# Fitting a minibinder to a basic helix and its neighboring loop

How can a small helical protein satisfy positive charges, an exposed leucine and a stretch of open backbone all at once? Charged and polar groups need partners to replace the water they lose on binding, while leucine needs a nonpolar cover. This is the problem posed by a site on Na-translocating NADH-quinone reductase subunit C from Pseudomonas, of which the sequence below may be a single domain. All structures and outcomes here are computed predictions, not laboratory measurements.

Target sequence: MSQLKESGLIPGKVTSQHFDVLLSFTGIRGEMLEAALRAHFVDGLSQRDAIQQTGVNQSLLSRKAAALQVMSGRIEDASKYYR

Starting 94-residue binder: SLEKEAKEVLKELSEAKSKEEFYKLANKLEELVDEIRKKNGKVSKALDKFFEVIDIYGPNVELLERAKELAEKEGNEDAVKGVDIAIKAAKRIQ

Modelled complex:
């Protein structure tokens, strides 16, 4: 998956409900991985701090964070057909 | 070794009975494959497709079969066996 948009999800500005919906569109699962992604996008921790908090592998977290950004862009693109 | 650890994860995956177990083991396998890739410098398109399918669709049997076909084209017997184990697990847990 290529990077589509820089300005998709802003760490710390994603509500918990928004994160839950976004995650539901993916196959990204795992208690610690989900906690790390939430710490990053909802709570605003850097990926490094989220790793320290959860113990998640750095490259795994990085790839899944990028995957969520891509999914967010796809949902945003689709949303204009539902206004 | 990383390869031995990956084979142990695949053994556990062959016995997985829930989506939760499947995702936990798939995440672990991805970590190991990534570390092996870093050491060897080689990229498997089949394994990339396999993890992409899981990320987007979860354990979708039909799409995982596409990753298995790609592994067969690569001549990568280890990837063929690994993806096949994942397909059987996906069928078991729906």
């Amino acid at each position: 998956m290529s990077q589509l948009k820089e300005s998709g999800l802003i760490p710390g500005k994603v509500t918990s409900q928004h994160f839950d919906v976004l995650l539901s569109f993916t196959g990204i699962r795992g208690e610690m991985l989900e906690a790390a992604l939430r710490a990053h996008f909802v709570d605003g921790l850097s990926q490094r701090d989220a790793i320290q908090q959860t113990g998640v592998n750095q490259s795994l977290l990085s790839r899944k964070a990028a995957a969520l950004q891509v999914m967010s862009g796809r949902i945003e693109d689709a949303s204009k057909y539902y206004r | 070794s990383l390869e031995k650890e990956a084979k142990e994860v695949l053994k556990e995956l062959s016995e997985a009975k829930s989506k939760e177990e499947f995702y936990k083991l798939a995440n672990k396998l991805e970590e190991l494959v990534d570390e092996i890739r870093k050491k060897n410098g080689k990229v498997s398109k089949a394994l990339d497709k396999f993890f992409e399918v899981i990320d987007i669709y979860g354990p979708n049997v039909e799409l995982l079969e596409r990753a298995k076909e790609l592994a067969e084209k690569e001549g990568n017997e280890d990837a063929v066996k690994g993806v096949d184990i994942a397909i059987k697990a996906a069928k078991r847990i729906q």

On the target, S59, L60, R63 and K64 lie on a helix just after N57, and G27, I28 and R29 lie in a loop. The binder's helix 2 spans both features, with E30, E31 and D34 facing the helix, Y23 against the loop, and N27 touching target L60 while hydrogen-bonding to the backbone of target R29. From helix 3, binder D55 reaches target G27 and K64.

All edits are to the binder. Each variant is built on and compared with the baseline, the best design so far.

## 1. E31D/G58K

E31D/G58K is predicted to destabilize the complex severely. Binder E31 lies against target N57 and L60, while G58, in a binder loop, only grazes target G27. Aspartate shortens the reach of the first position, and lysine adds bulk and positive charge at the second. The variant has no reliable placement on the target, and either edit could be responsible.

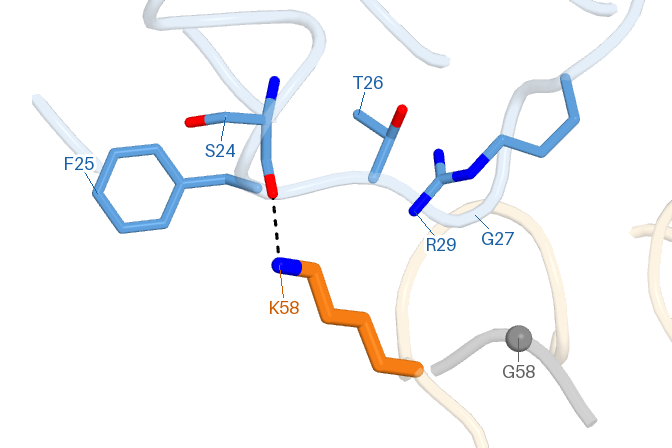
G58K, with the old side chain in gray, the new one in orange, and target S24, F25, T26, G27 and R29 in blue. Here and below, any dashes link polar atoms that lie close in one sampled model; the discussion ignores those that don't recur across predictions.

## 2. E30F/I56R

E30F/I56R is expected to hurt badly, leaving no dependable binding mode. Binder E30 rests on target L60 and forms salt bridges with R63 and K64. Phenylalanine could cover the leucine but cannot pair with the charges. Arginine at binder position 56 may also be repelled by target R74, which the isoleucine lightly brushes.

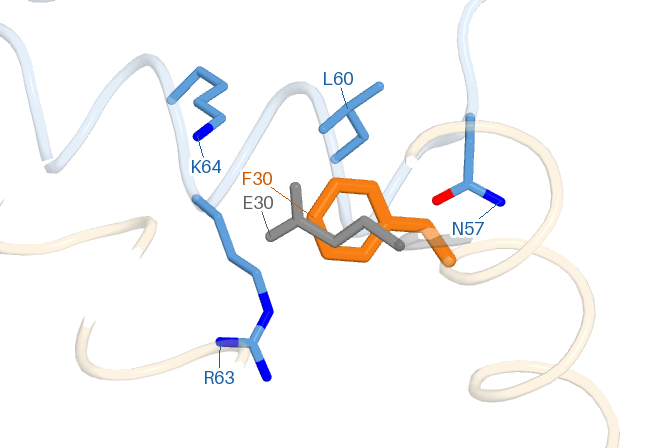
E30F beside target N57, L60, R63 and K64.

## 3. E30R/D55A/I56S

A large destabilization is predicted for E30R/D55A/I56S. Arginine puts a positive charge opposite target R63 and K64, alanine removes the other carboxylate that pairs with K64, and serine shrinks a peripheral side chain on helix 3. Lost charge complementarity is a plausible cause, although the modelled complex is too uncertain to show new contacts.

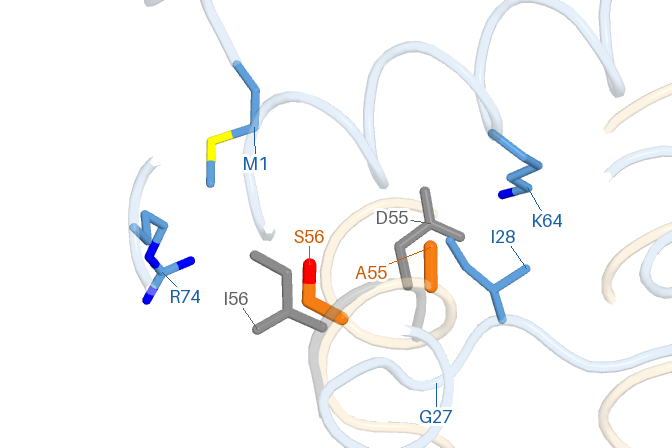
D55A and I56S, overlaid on the baseline's pose, with target G27, I28, K64 and R74.

## 4. E30V/D34V/D55E

E30V/D34V/D55E is expected to hurt greatly. In the baseline, binder D34 hydrogen-bonds to target S59 and joins E30 in pairing with target R63. Valines can supply none of these polar interactions. Glutamate preserves the charge at position 55, yet the binder finds no convincing position.

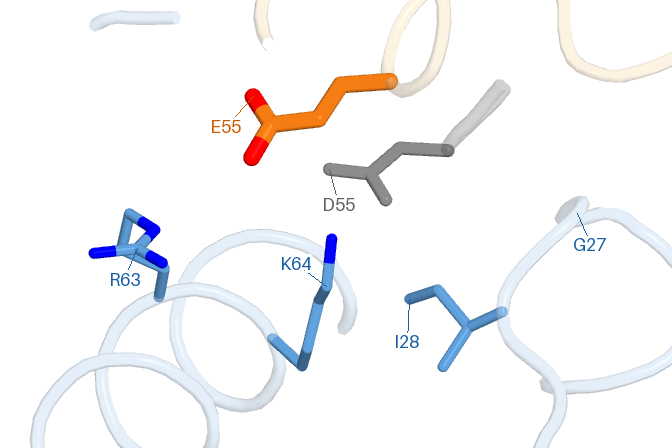
D55E, superimposed on the baseline's pose, near target G27, I28, R63 and K64.

## 5. Y23V/E31K/K38T

The prediction for Y23V/E31K/K38T is a much less stable complex, with no clear arrangement of the partners. Valine probably cannot span target G27 and R29 as the Y23 ring does, and lysine at position 31 brings positive charge toward an already basic helix. Binder K38 only skims target S59, so it has less to lose, but the three effects cannot be separated.

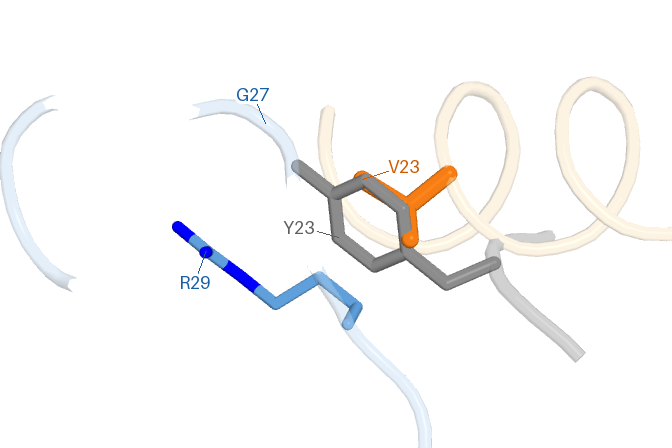
Y23V next to target G27 and R29.

## 6. E30L/D55W

E30L/D55W is predicted to destabilize the complex sharply. Together these edits remove the acidic partners of target K64. Leucine might still suit target L60, but tryptophan asks for much more room where the binder's backbone meets target G27. Despite the added nonpolar surface, no trustworthy docking emerges.

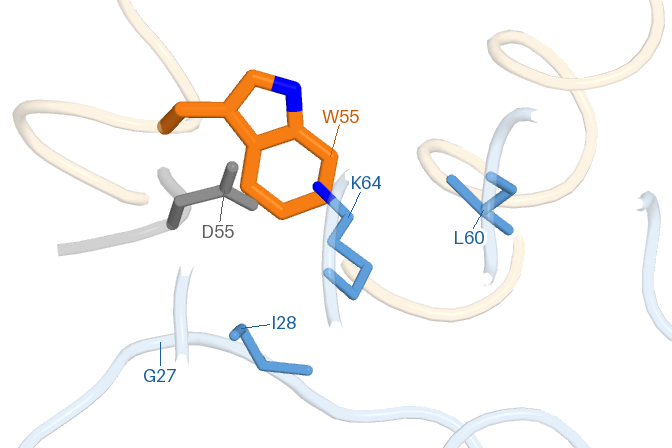
D55W, placed on the baseline's pose, among target G27, I28, L60 and K64.

## 7. Y23F/E30M/D34A

Y23F/E30M/D34A is expected to hurt severely. Phenylalanine retains the ring at position 23, but methionine and alanine remove the carboxylates that pair with target R63, along with the hydrogen bond to target S59. These losses seem a likelier cause than the missing tyrosine hydroxyl, though there is no reliable structure to check against.

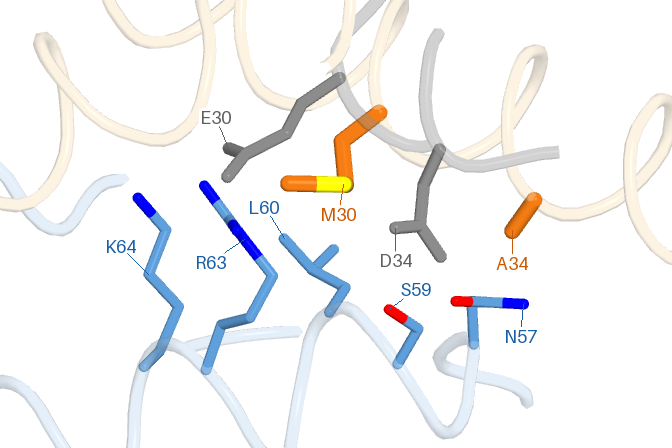
E30M and D34A with target N57, S59, L60, R63 and K64.

## 8. D55Y

On its own, D55Y is predicted to destabilize the complex. Tyrosine keeps the backbone hydrogen bond to target G27 and lies against I28 and K64, but gives up the salt bridge. The binder also shifts. Its E20 and K24 now engage target R29 and its N27 bonds to the backbone of target G27, while its N27 and E31 leave target L60, and E31 leaves N57 too. The gains at the loop apparently do not repay the losses at the helix.

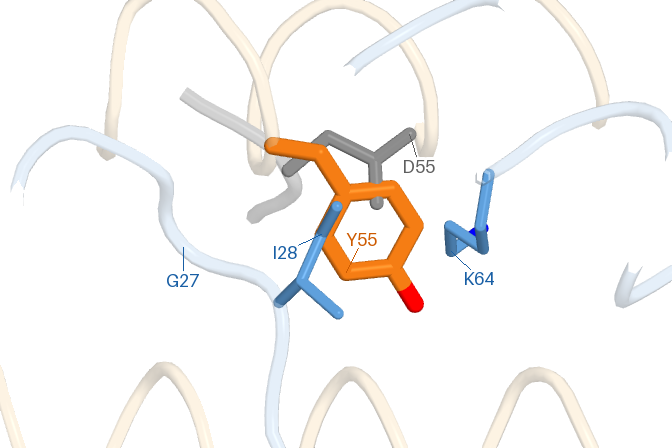
D55Y alongside target G27, I28 and K64.

## 9. S14L/D55T

S14L/D55T is predicted to stabilize the complex and becomes the baseline. Threonine keeps the backbone bond to target G27, touches I28, and replaces the salt bridge to K64 with a hydrogen bond. Binder I56 gains its own backbone hydrogen bond to target G27, although Y23 loses contact with that glycine.

A compact polar side chain may let helix 3 settle against the loop while still serving the lysine. Position 14, on helix 1, has no persistent target contact, so D55T is the likelier contributor, but it is not tested alone.

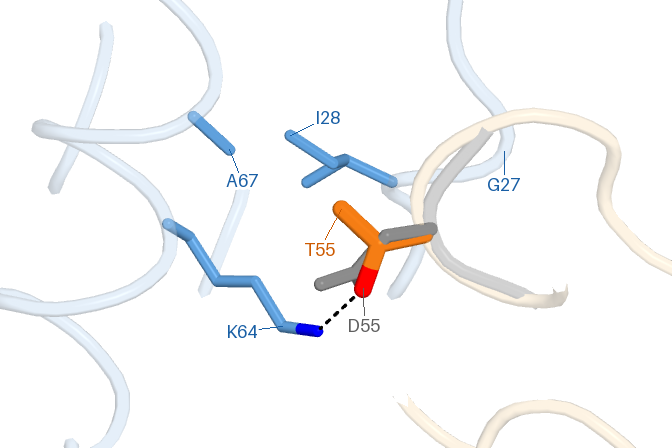
D55T with target G27, I28, K64 and A67.

## 10. V9Q/E72K/G82A

V9Q/E72K/G82A is expected to make little difference and is not kept. These positions lie on binder helices 1, 4 and 5, and none engages the target consistently before or after editing.

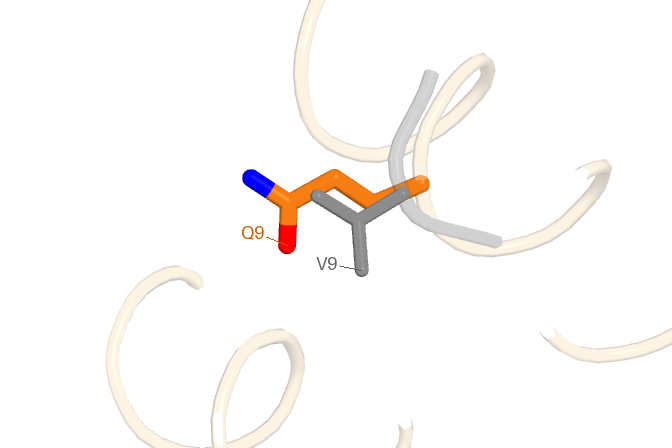
V9Q, with no target residue near enough to draw.

## 11. I93L

I93L leaves predicted stability essentially unchanged, so the baseline stands. One nonpolar isomer replaces another at the end of helix 5, where neither has a lasting contact with the target.

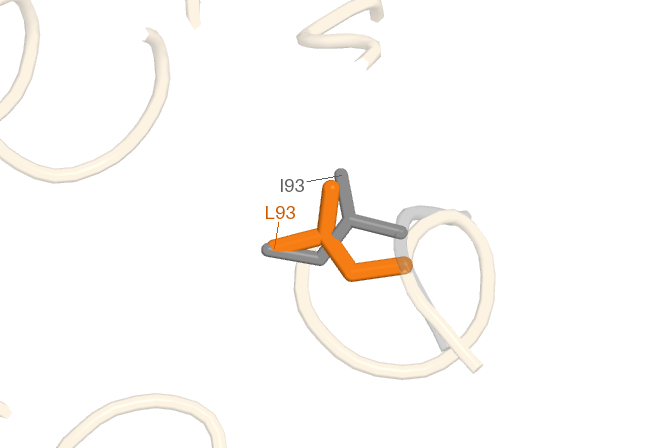
I93L, with no target residue in drawing range.

## 12. E31V

E31V is expected to help and is carried forward. Valine sits against target N57 and L60, just as glutamate does. Unlike its neighbor E30, binder E31 forms no salt bridge, so its charge may contribute little. A branched hydrocarbon probably covers the leucine without the cost of partly drawing a carboxylate out of water. Even opposite a basic helix, a position's immediate partners can matter more than overall charge.

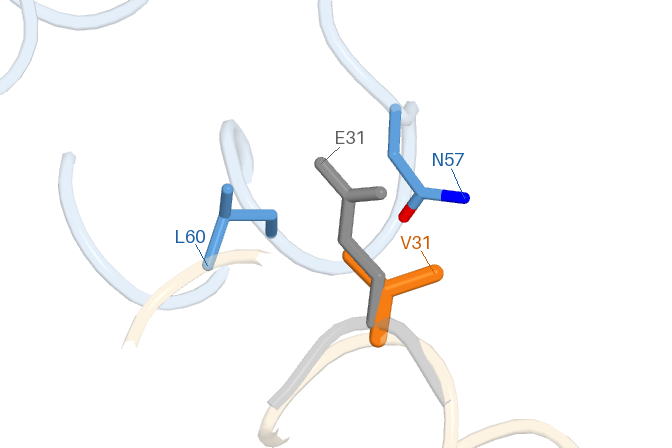
E31V opposite target N57 and L60.

## 13. K24E/I54V/L63A

K24E/I54V/L63A is predicted to stabilize the complex, and all three edits enter the baseline. Binder positions 24 (helix 2) and 63 (helix 4) make no sustained target contact, and position 54 (helix 3) only brushes target G27 with either side chain. Binder Y23 does regain its contact with that glycine. Subtle repacking or a more negative surface could contribute, but the contacts do not identify a responsible edit.

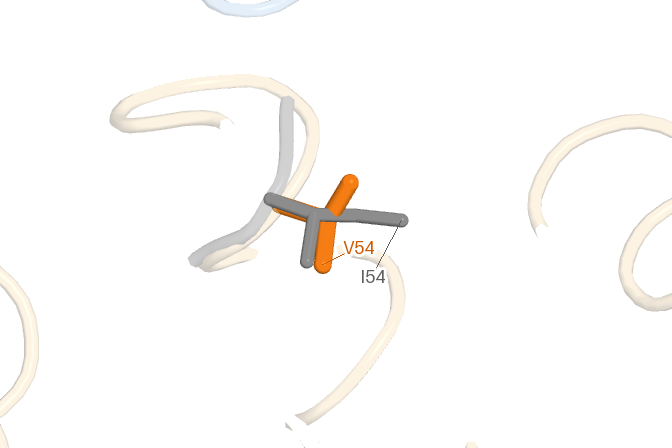
I54V, with no target residue close enough to appear.

## 14. E77K

E77K is expected neither to help nor to hurt, and the baseline keeps its glutamate. The charge reversal falls on helix 5, outside the interface, which probably explains why it is tolerated.

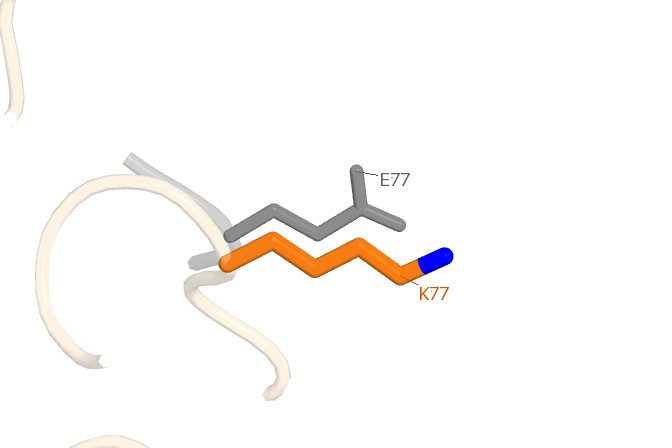
E77K, with no target residue near enough to show.

## 15. V31A/D34N

V31A/D34N is predicted to destabilize the complex greatly, leaving the binder's placement unresolved. Alanine offers less surface to target N57 and L60. Asparagine resembles aspartate in shape and could still hydrogen-bond to target S59, but it cannot form the salt bridge with R63.

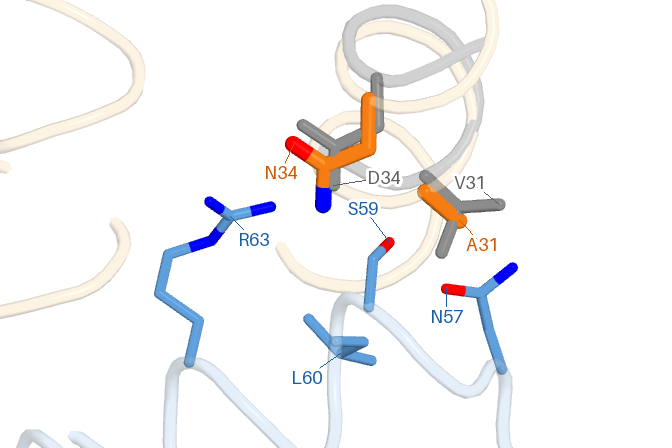
D34N and V31A, overlaid on the baseline's pose, with target N57, S59, L60 and R63.

## 16. V31A/T55D

V31A/T55D is expected to hurt. Alanine still touches target N57 but no longer reaches L60. Aspartate restores the salt bridge to target K64 and keeps contact with I28, and binder D34 gains packing against target S59. However, target G27 loses both its backbone bond to binder I56 and its contact with binder Y23.

The I56 bond thus appears with threonine at position 55 and disappears with aspartate, supporting the reading of variant 9. Because V31A still allows a defined complex here, D34N probably contributes to the larger loss in variant 15.

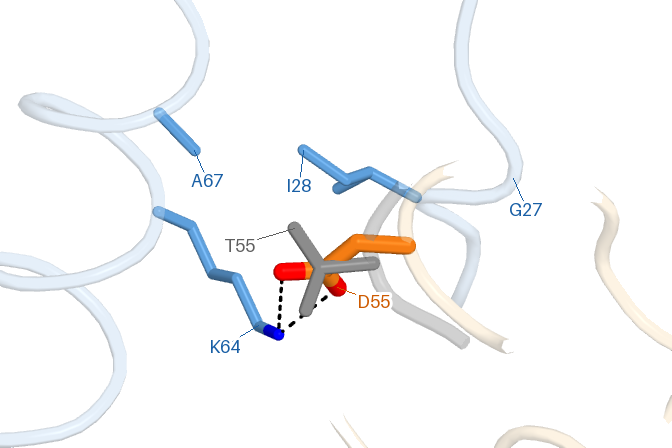
T55D beside target G27, I28, K64 and A67.

## 17. E30W/V31M/V54T

Strong destabilization is predicted for E30W/V31M/V54T. Tryptophan forfeits the salt bridges to target R63 and K64, and together with methionine it may crowd L60. Threonine adds polarity at a marginal contact with target G27. No credible binding geometry remains to distinguish these effects.

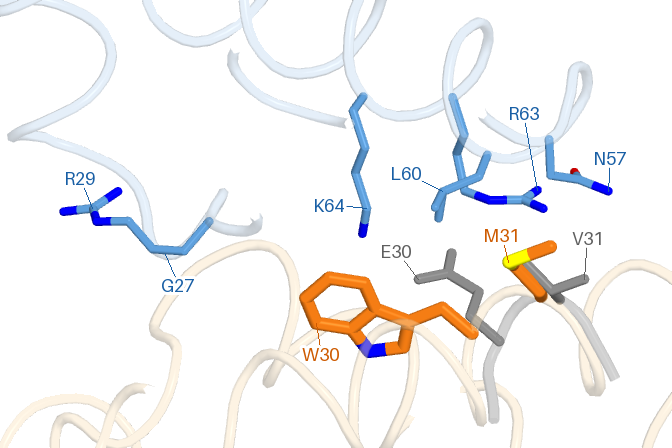
E30W and V31M, set on the baseline's pose, with target N57, L60, R63 and K64.

## 18. Y23E

The single edit Y23E is expected to hurt badly. Tyrosine covers target G27 and R29, whereas glutamate touches only R29, and the binder moves. Although an acid might seem a natural partner for arginine, no salt bridge appears. Glycine leaves the loop's backbone exposed, and a broad, flat ring probably fits that surface better than a flexible charged chain.

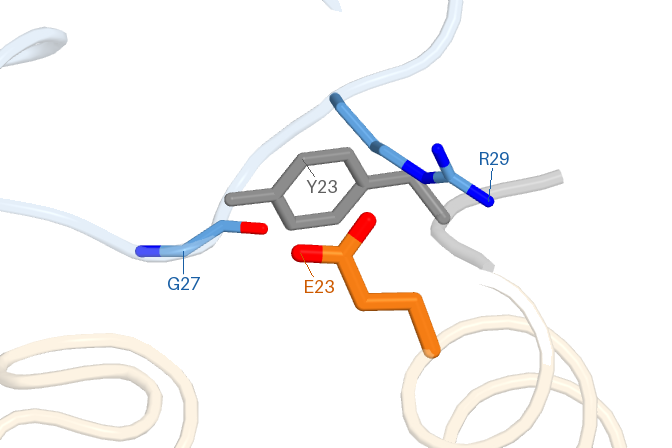
Y23E near target G27 and R29.

## 19. E30A/D34E/I56F

E30A/D34E/I56F is predicted to destabilize the complex heavily, with no well-defined docking. Alanine removes the carboxylate that bridges target R63 and K64. Glutamate keeps the charge at position 34 but may overshoot target S59, and phenylalanine adds bulk where binder I56 bonds to the backbone of target G27. Any of these could contribute.

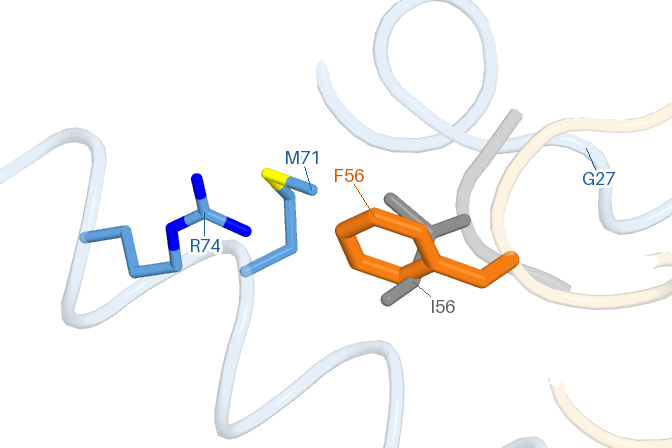
I56F, superimposed on the baseline's pose, with target G27, M71 and R74.

## The resulting design

The best design is variant 13, which carries S14L/K24E/E31V/I54V/D55T/L63A relative to the start. Its complex is predicted to be much more stable than the starting one, and its interface is modelled with confidence.

Final sequence: SLEKEAKEVLKELLEAKSKEEFYELANKLEVLVDEIRKKNGKVSKALDKFFEVVTIYGPNVEALERAKELAEKEGNEDAVKGVDIAIKAAKRIQ

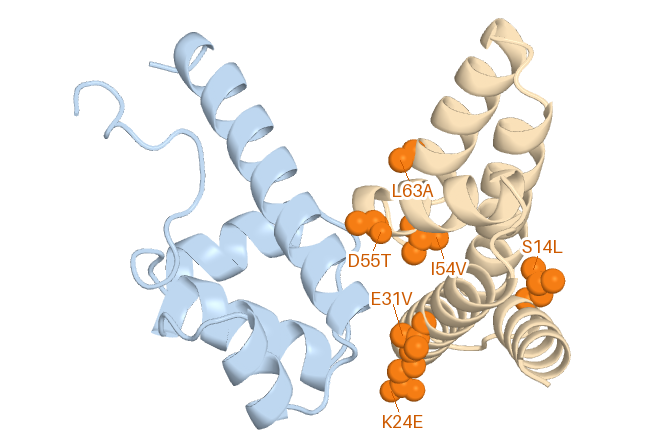
The whole final complex, with the target in pale blue, the binder in pale orange, and side chains that differ from the start as orange spheres.

## What this target wants from a binder

Opposite the target's helix, the predictions favor acids where they can pair directly: binder E30 with target R63 and K64, and binder D34 with target R63 and S59. Every variant that replaces either acid fares far worse, though always alongside other edits. At binder position 31, a nonpolar side chain large enough to reach target L60 is preferred, and valine is the best of those tried.

At the target's loop, the predictions favor an aromatic ring at binder position 23, lying across target G27 and R29. They also favor a compact polar residue such as threonine at position 55, with the backbones of binder residues 55 and 56 bonded to target G27. Binder N27 links the loop to target L60, and binder R37 sits close to the like charge of target R63, but neither position is tested.

The predictions argue against trading the paired acids for hydrophobic or basic residues, placing a bulky aromatic at position 55, or removing the ring at position 23. Extra contact with the loop appears worthwhile only when the grip on the helix is preserved.